# Editing a nanobody against a Cyclophyllidea FABP domain

The surface this nanobody covered combined a helical stretch, several strands and their connecting loops. It belonged to a FABP (fatty acid-binding protein) domain-containing protein from Cyclophyllidea, an order of tapeworms.

Target sequence, possibly one domain of the protein: MEKFLGIWKVESNEDFHKFLNHFGVPSPLARLVASFGSTTEFSRIDENTYEIAISSVKGKTQAAFKLGEEFNEKCSGDTLLKSKITIDNGVMKHFQYGGNDDITTTRTINGELMTVIYNVGDLTCSRIYKRCTK

Starting nanobody: QVQLVESGGGLVQAGGSLRLSCAASGRTFSIDAMGWFRQAPGKERDIVAAIILFSGSTYYADSVKGRFTISRDNAKNTVYLQMNSLKPEDTAVYYCNALILDIDKGYVEDSWGQGTQVTVSS

Backbone model:
Amino acid sequence: MEKFLGIWKVESNEDFHKFLNHFGVPSPLARLVASFGSTTEFSRIDENTYEIAISSVKGKTQAAFKLGEEFNEKCSGDTLLKSKITIDNGVMKHFQYGGNDDITTTRTINGELMTVIYNVGDLTCSRIYKRCTK
Amino acid sequence: QVQLVESGGGLVQAGGSLRLSCAASGRTFSIDAMGWFRQAPGKERDIVAAIILFSGSTYYADSVKGRFTISRDNAKNTVYLQMNSLKPEDTAVYYCNALILDIDKGYVEDSWGQGTQVTVSS
Repeated sequence: MEKFLGIWKVESNEDFHKFLNHFGVPSPLARLVASFGSTTEFSRIDENTYEIAISSVKGKTQAAFKLGEEFNEKCSGDTLLKSKITIDNGVMKHFQYGGNDDITTTRTINGELMTVIYNVGDLTCSRIYKRCTK
Repeated sequence: QVQLVESGGGLVQAGGSLRLSCAASGRTFSIDAMGWFRQAPGKERDIVAAIILFSGSTYYADSVKGRFTISRDNAKNTVYLQMNSLKPEDTAVYYCNALILDIDKGYVEDSWGQGTQVTVSS
């Protein structure tokens, strides 16, 4: 978990508009929205408890979690996703259930970059985040 | 949920103007984007114009650029489509659309109005 702590800001993406198309966003709009920024912050609350905070143009959501344990994650429309985060061999997997479809997000770190791979159904796409000082 | 009610359609001669309105009610604070689509007989529903409510960014289909303007009144939760220099090919049922998006979590919720007929005679 220690490598993931801090603030990460999206820098680039590969085919992220297709992820939005999968969930029903029309292509012209999906391309426009895919360019919006997003910030992910991982912080430590206590010895075994962490926080994930996601900030975007829509606002900020946050949830406390323990590795390997299910937690509730707020989504737009007042939907609560059931989520779980694990780390194995430096690879973070973030499972999300209860939305429009089940999503598995894989996070890996190489230096100041974090590669985020989204898997939903047969679709795979990615975003690259960069460590941000503030 | 979000409910959408369109108004302002009708019959107009070519070269004329119409202003469509779409009033949103319900959980309107959650709406991220609103837009107008149209469907002519025997054709699929195509996007006409859209606006991102947070930023004010707009999109226009090439066929309407310079003639149509999408705008918003956040105080009334209403978007407008000002249609100028109307042509017979603009004849269609026009639908308002609203999107609630959570792009980091793959959540999309859309709402559609019932549509309003626009008929442009030559």

All structures and outcomes here were computed, not measured in an assay. Each design added an edit to the incumbent, the best binder so far, and replaced it only if predicted to be better. Numbering runs sequentially along each chain, without an antibody scheme.

## D102N

The binder's D102, in CDR3, hydrogen-bonded to the backbone of target S76. With D102N, the complex seemed more loosely bound in the prediction. No reliable pose emerged, so any role for the lost charge remained a guess.

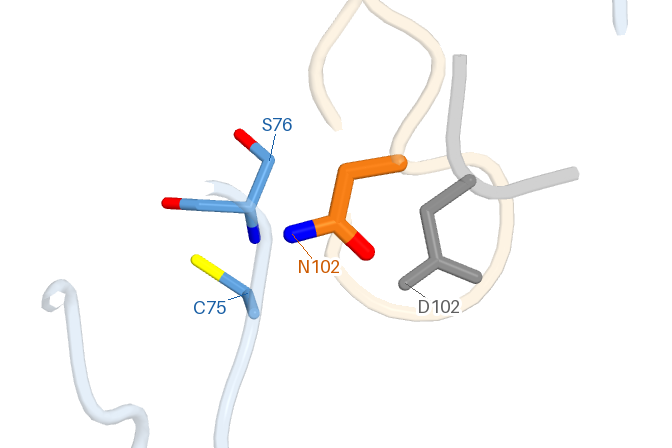
D102N beside target C75 and S76, with the old side chain gray, the new one orange and target residues blue. These views use one predicted model apiece and draw its polar contacts as dashes; some don't hold up in repeat predictions, and the text doesn't count them.

## A33Y

In CDR1, the binder's A33 had no consistent contact with the target. A33Y left the predicted hold tighter and became the incumbent. The pose shifted, with tyrosine lying against target V25, P26 and L29 and hydrogen-bonding to the G24 backbone. It probably reached surface that alanine could not, although contacts also changed elsewhere.

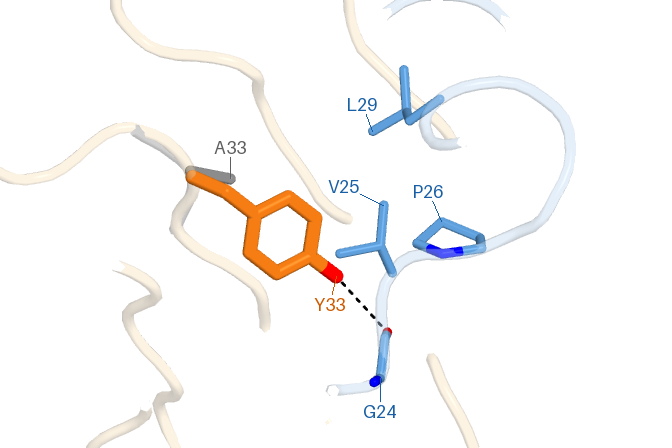
A33Y with target G24, V25, P26 and L29, the old binder overlaid on the new pose.

## V108T

The binder's V108, in CDR3, rested against target F19 and F23. With V108T, the modelled binder held the target less firmly. Threonine kept F23 and gained hydrogen bonds to target N100, but lost F19. Trading a methyl for a hydroxyl apparently suited these aromatic neighbours poorly.

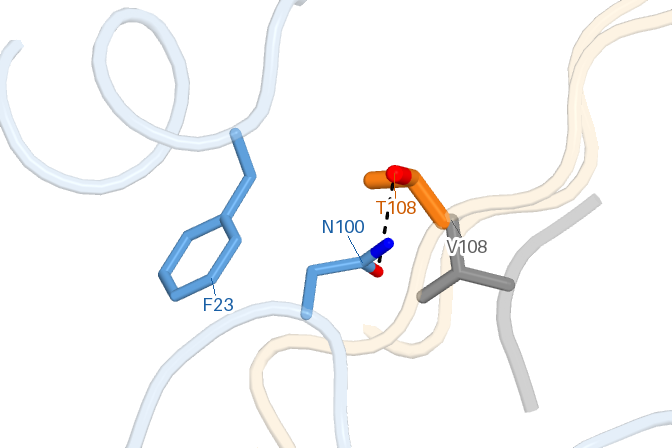
V108T with target F23 and N100, the old binder overlaid on the new pose.

## G106S

The backbone of binder G106, in CDR3, hydrogen-bonded to target Q96. With G106S, the computed complex seemed looser. Serine touched target I103 and hydrogen-bonded to target T105, but the Q96 bond disappeared. A small polar side chain may have offered too little in exchange.

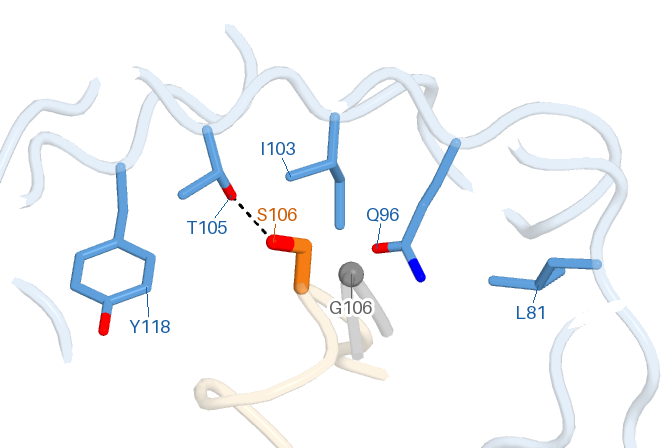
G106S among target L81, Q96, I103, T105 and Y118.

## L101I

The binder's L101, in CDR3, touched target L20 and made a backbone hydrogen bond to target K58. L101I left the predicted hold about as it was, and the incumbent stayed. Isoleucine preserved both interactions, plausibly because it matches leucine in size and greasiness.

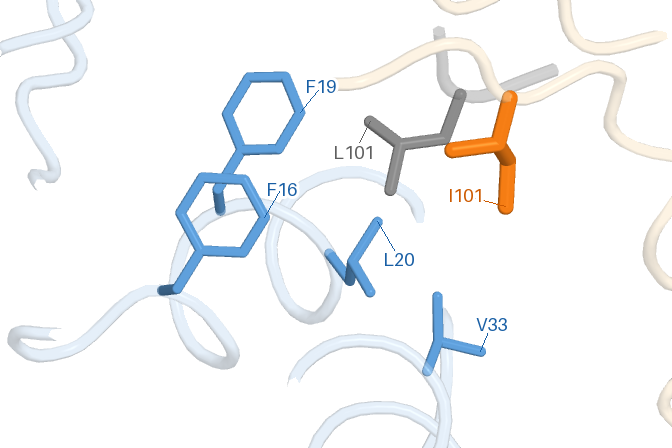
L101I near target F16, F19, L20 and V33.

## Y59S

In CDR2, binder Y59 covered target P26, P28 and L29. With Y59S, the binder was predicted to hold the target far less firmly. The serine design had no trustworthy pose. Aromatic rings sit well against prolines, and removing this one likely cost a broad nonpolar contact.

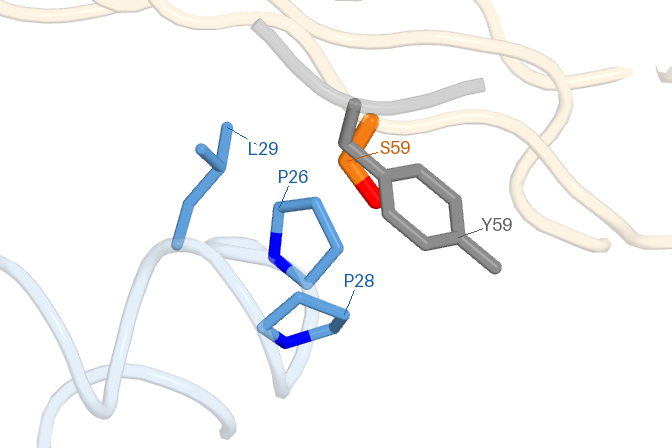
Y59S beside target P26, P28 and L29.

## D32W

The binder's D32, in CDR1, lay against target K58 and formed a salt bridge with it. With D32W, the modelled complex seemed more loosely bound. Tryptophan touched target V33, V57 and K58, but that extra surface apparently could not replace the charge pairing. Neighbouring binder Y33 also slipped off target V25 and P26.

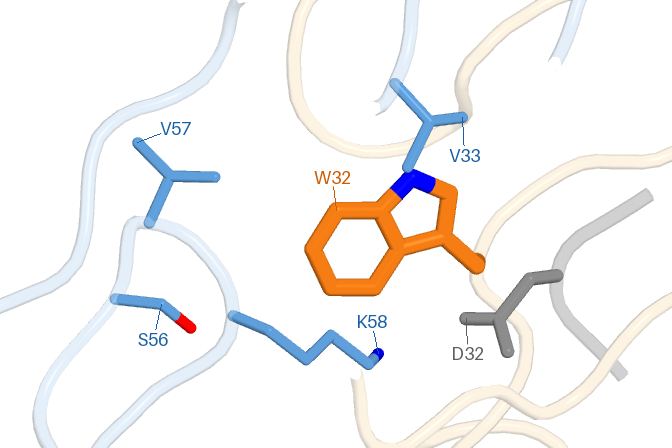
D32W with target V33, S56, V57 and K58.

## Y33F

Binder Y33 contacted target V25, P26 and L29 and hydrogen-bonded to the G24 backbone. Y33F left the predicted hold far looser. Of those partners, phenylalanine retained only L29. Since the edit removed just a hydroxyl, that group probably helped seat the ring.

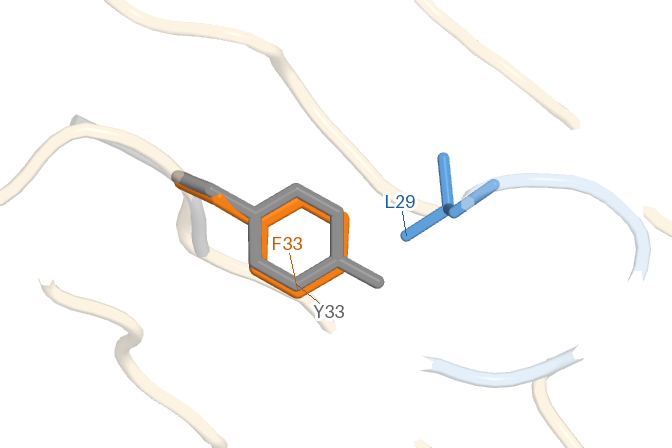
Y33F with target L29, the old binder overlaid on the new pose.

## I52P

In CDR2, binder I52 nestled against the target's helical L29, L32 and V33. With I52P, the modelled binder held on much less firmly. The pose moved, and proline only grazed L32. Its shorter reach likely cost hydrophobic contact, and its rigid backbone may have distorted the loop.

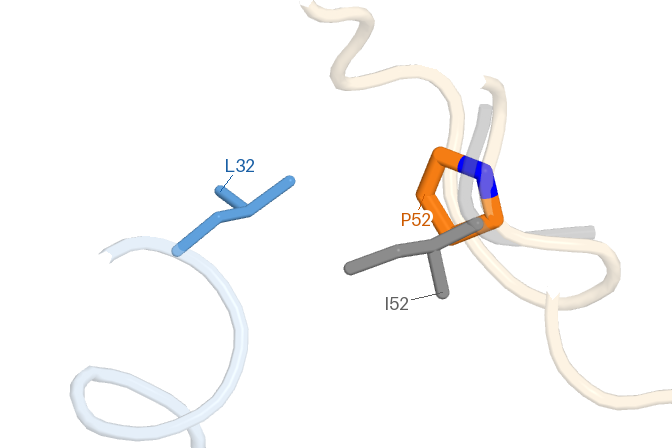
I52P with target L32, the old binder overlaid on the new pose.

## G106M

Binder G106 offered only its backbone hydrogen bond to target Q96. With G106M, the complex seemed more tightly bound in the prediction, making this the incumbent, with Y33 retained. Methionine gave up that bond but reached target F16, F19, I103, Y118 and V120. Its long, flexible, nonpolar chain probably filled a hydrophobic pocket that serine was too short and polar to exploit.

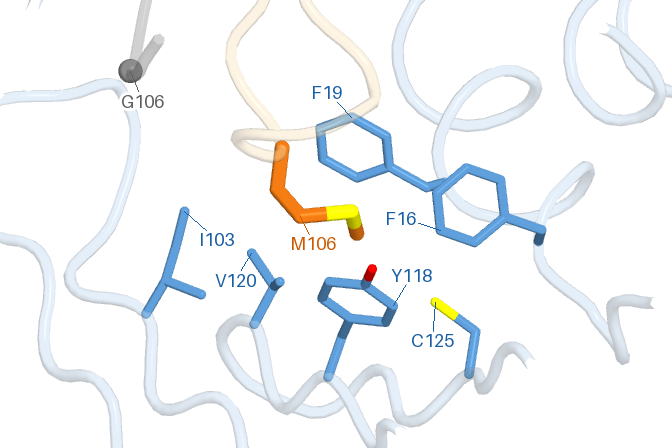
G106M among target F16, F19, I103, Y118, V120 and C125, the old binder overlaid on the new pose.

## V108S

In this incumbent, binder V108 touched target F19 and F23 and made a backbone hydrogen bond to N100. V108S left the computed hold much looser. Serine kept F23 and the backbone bond but, like threonine, lost F19. Both results suggested a need for nonpolar bulk here.

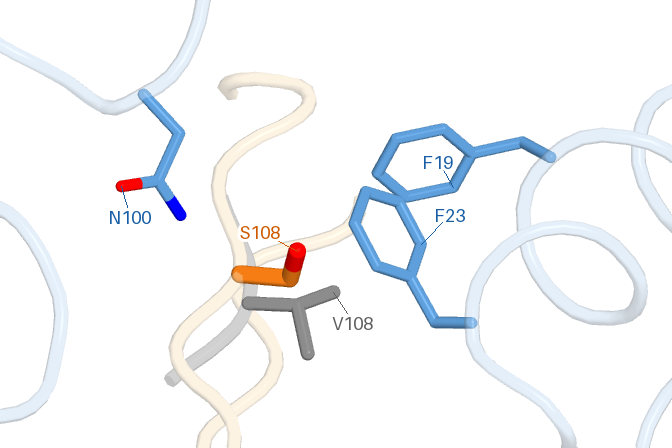
V108S with target F19, F23 and N100.

## I52N

Binder I52 now leaned on target L29 and V33. With I52N, the binder was predicted to grip far less firmly. Asparagine hydrogen-bonded to the backbone of target L32 but lost both hydrophobic partners, and binder Y33 left target V25 and P26. As with proline, giving up isoleucine's fit against the helix was the likely cost.

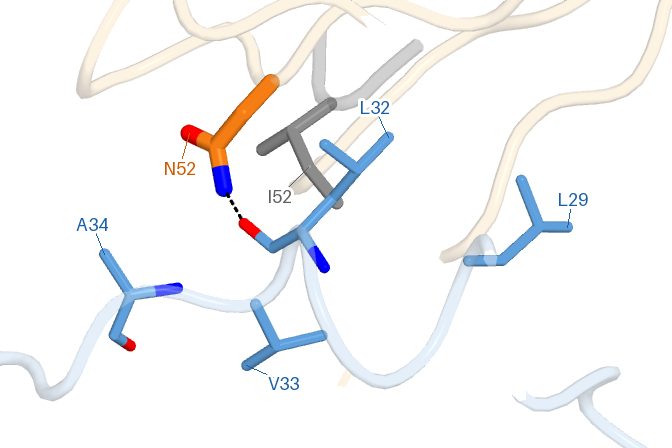
I52N beside target L29, L32, V33 and A34.

## D32N

Binder D32 still formed its salt bridge with target K58. With D32N, the predicted complex seemed looser. Asparagine scarcely reached K58, and binder L101 lost its backbone bond to that lysine. Because the amide keeps aspartate's approximate shape, this pointed to charge more clearly than tryptophan had.

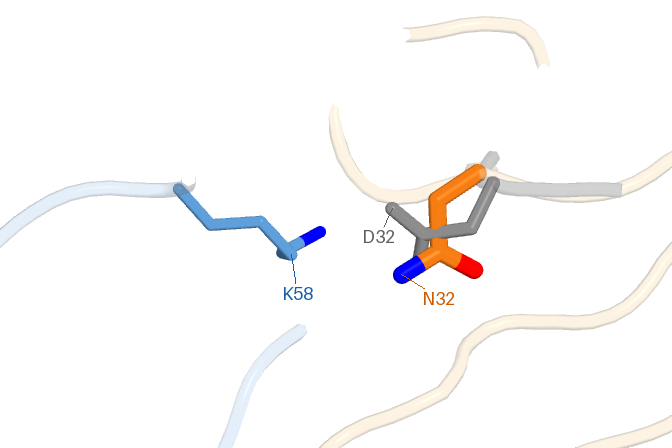
D32N beside target K58.

## I103F

The binder's own I103, in CDR3, sat against target F16, L20 and V33. I103F left the modelled hold looser. Phenylalanine kept F16 and V33 but lost L20. Both side chains are hydrophobic, so the flat ring's shape was probably the poorer fit.

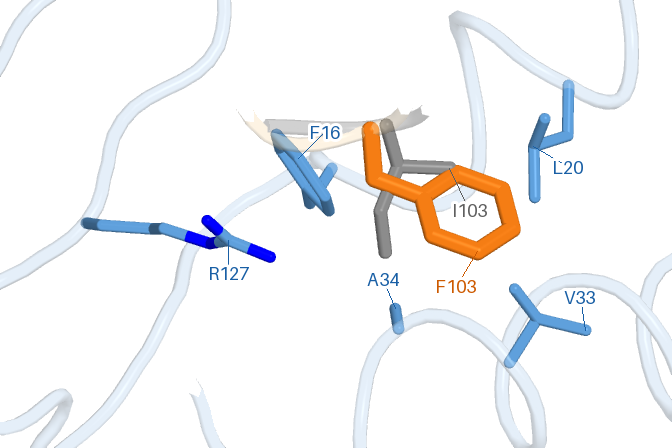
Binder I103F among target F16, L20, V33, A34 and R127.

## D104Y

In CDR3, binder D104 hydrogen-bonded to target S38, touched I54 and formed a salt bridge with R127. With D104Y, the binder held the target far less firmly in the prediction. Tyrosine contacted S38, I54, S56 and R127 without either polar interaction, likely leaving the arginine short of a countercharge.

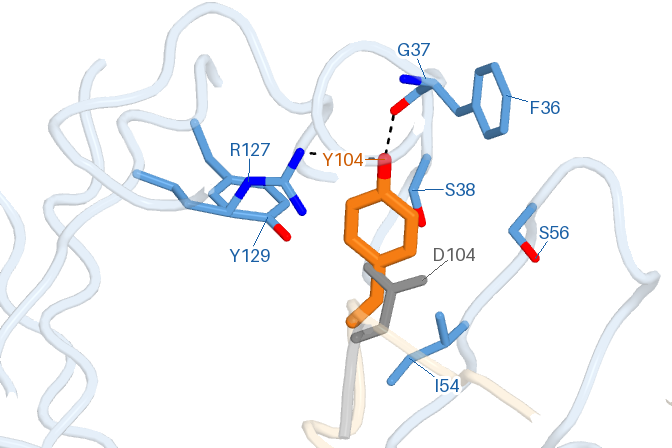
D104Y among target F36, G37, S38, I54, S56, R127 and Y129.

## L101Y

Binder L101 still touched target L20 and bonded through its backbone to K58. With L101Y, the computed complex seemed more tightly bound, and the edit was kept. Tyrosine preserved both interactions and added target V33, although binder Y33 lost target L29 and binder D102 lost a hydrogen bond to S76. The larger ring probably spanned a gap that the similarly sized leucine and isoleucine left open.

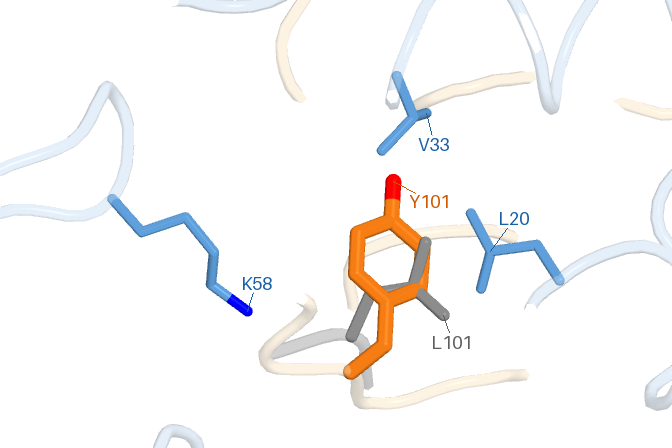
L101Y with target L20, V33 and K58.

## The final design: A33Y+L101Y+G106M

The best design overall was predicted to bind far better than the start, with a confidently modelled interface.

Final nanobody: QVQLVESGGGLVQAGGSLRLSCAASGRTFSIDYMGWFRQAPGKERDIVAAIILFSGSTYYADSVKGRFTISRDNAKNTVYLQMNSLKPEDTAVYYCNALIYDIDKMYVEDSWGQGTQVTVSS

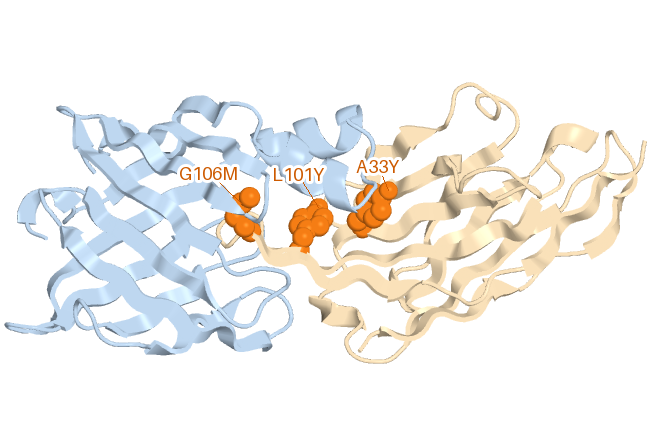
The whole final complex, with the target pale blue, the binder pale orange and side chains that differ from the start as orange spheres.

## What this target wants from a binder

The predictions favored well-fitted nonpolar contact around the target's helices. In CDR3, that meant methionine at 106 for the pocket lined by target F16, F19, Y118 and V120, tyrosine at 101 and isoleucine at 103 against target L20 and V33, and valine at 108 against F19 and F23. In CDR1 and CDR2, it meant tyrosines at 33 and 59 around target P26 and isoleucine at 52 against L29 and V33. Tyrosine beat phenylalanine at 33, although its hydrogen bond to target G24 was absent from the final model.

They also favored aspartates at binder 32 and 104, paired with target K58 and R127, and less certainly at 102, near S76.

The changes to avoid, by these predictions, were neutralizing those aspartates, placing small polar residues at 52, 59, 106 or 108, proline at 52, and phenylalanine at 103. New hydrogen bonds did not make up for lost hydrophobic contact, and added bulk helped only where it appeared to fit without sacrificing a salt bridge.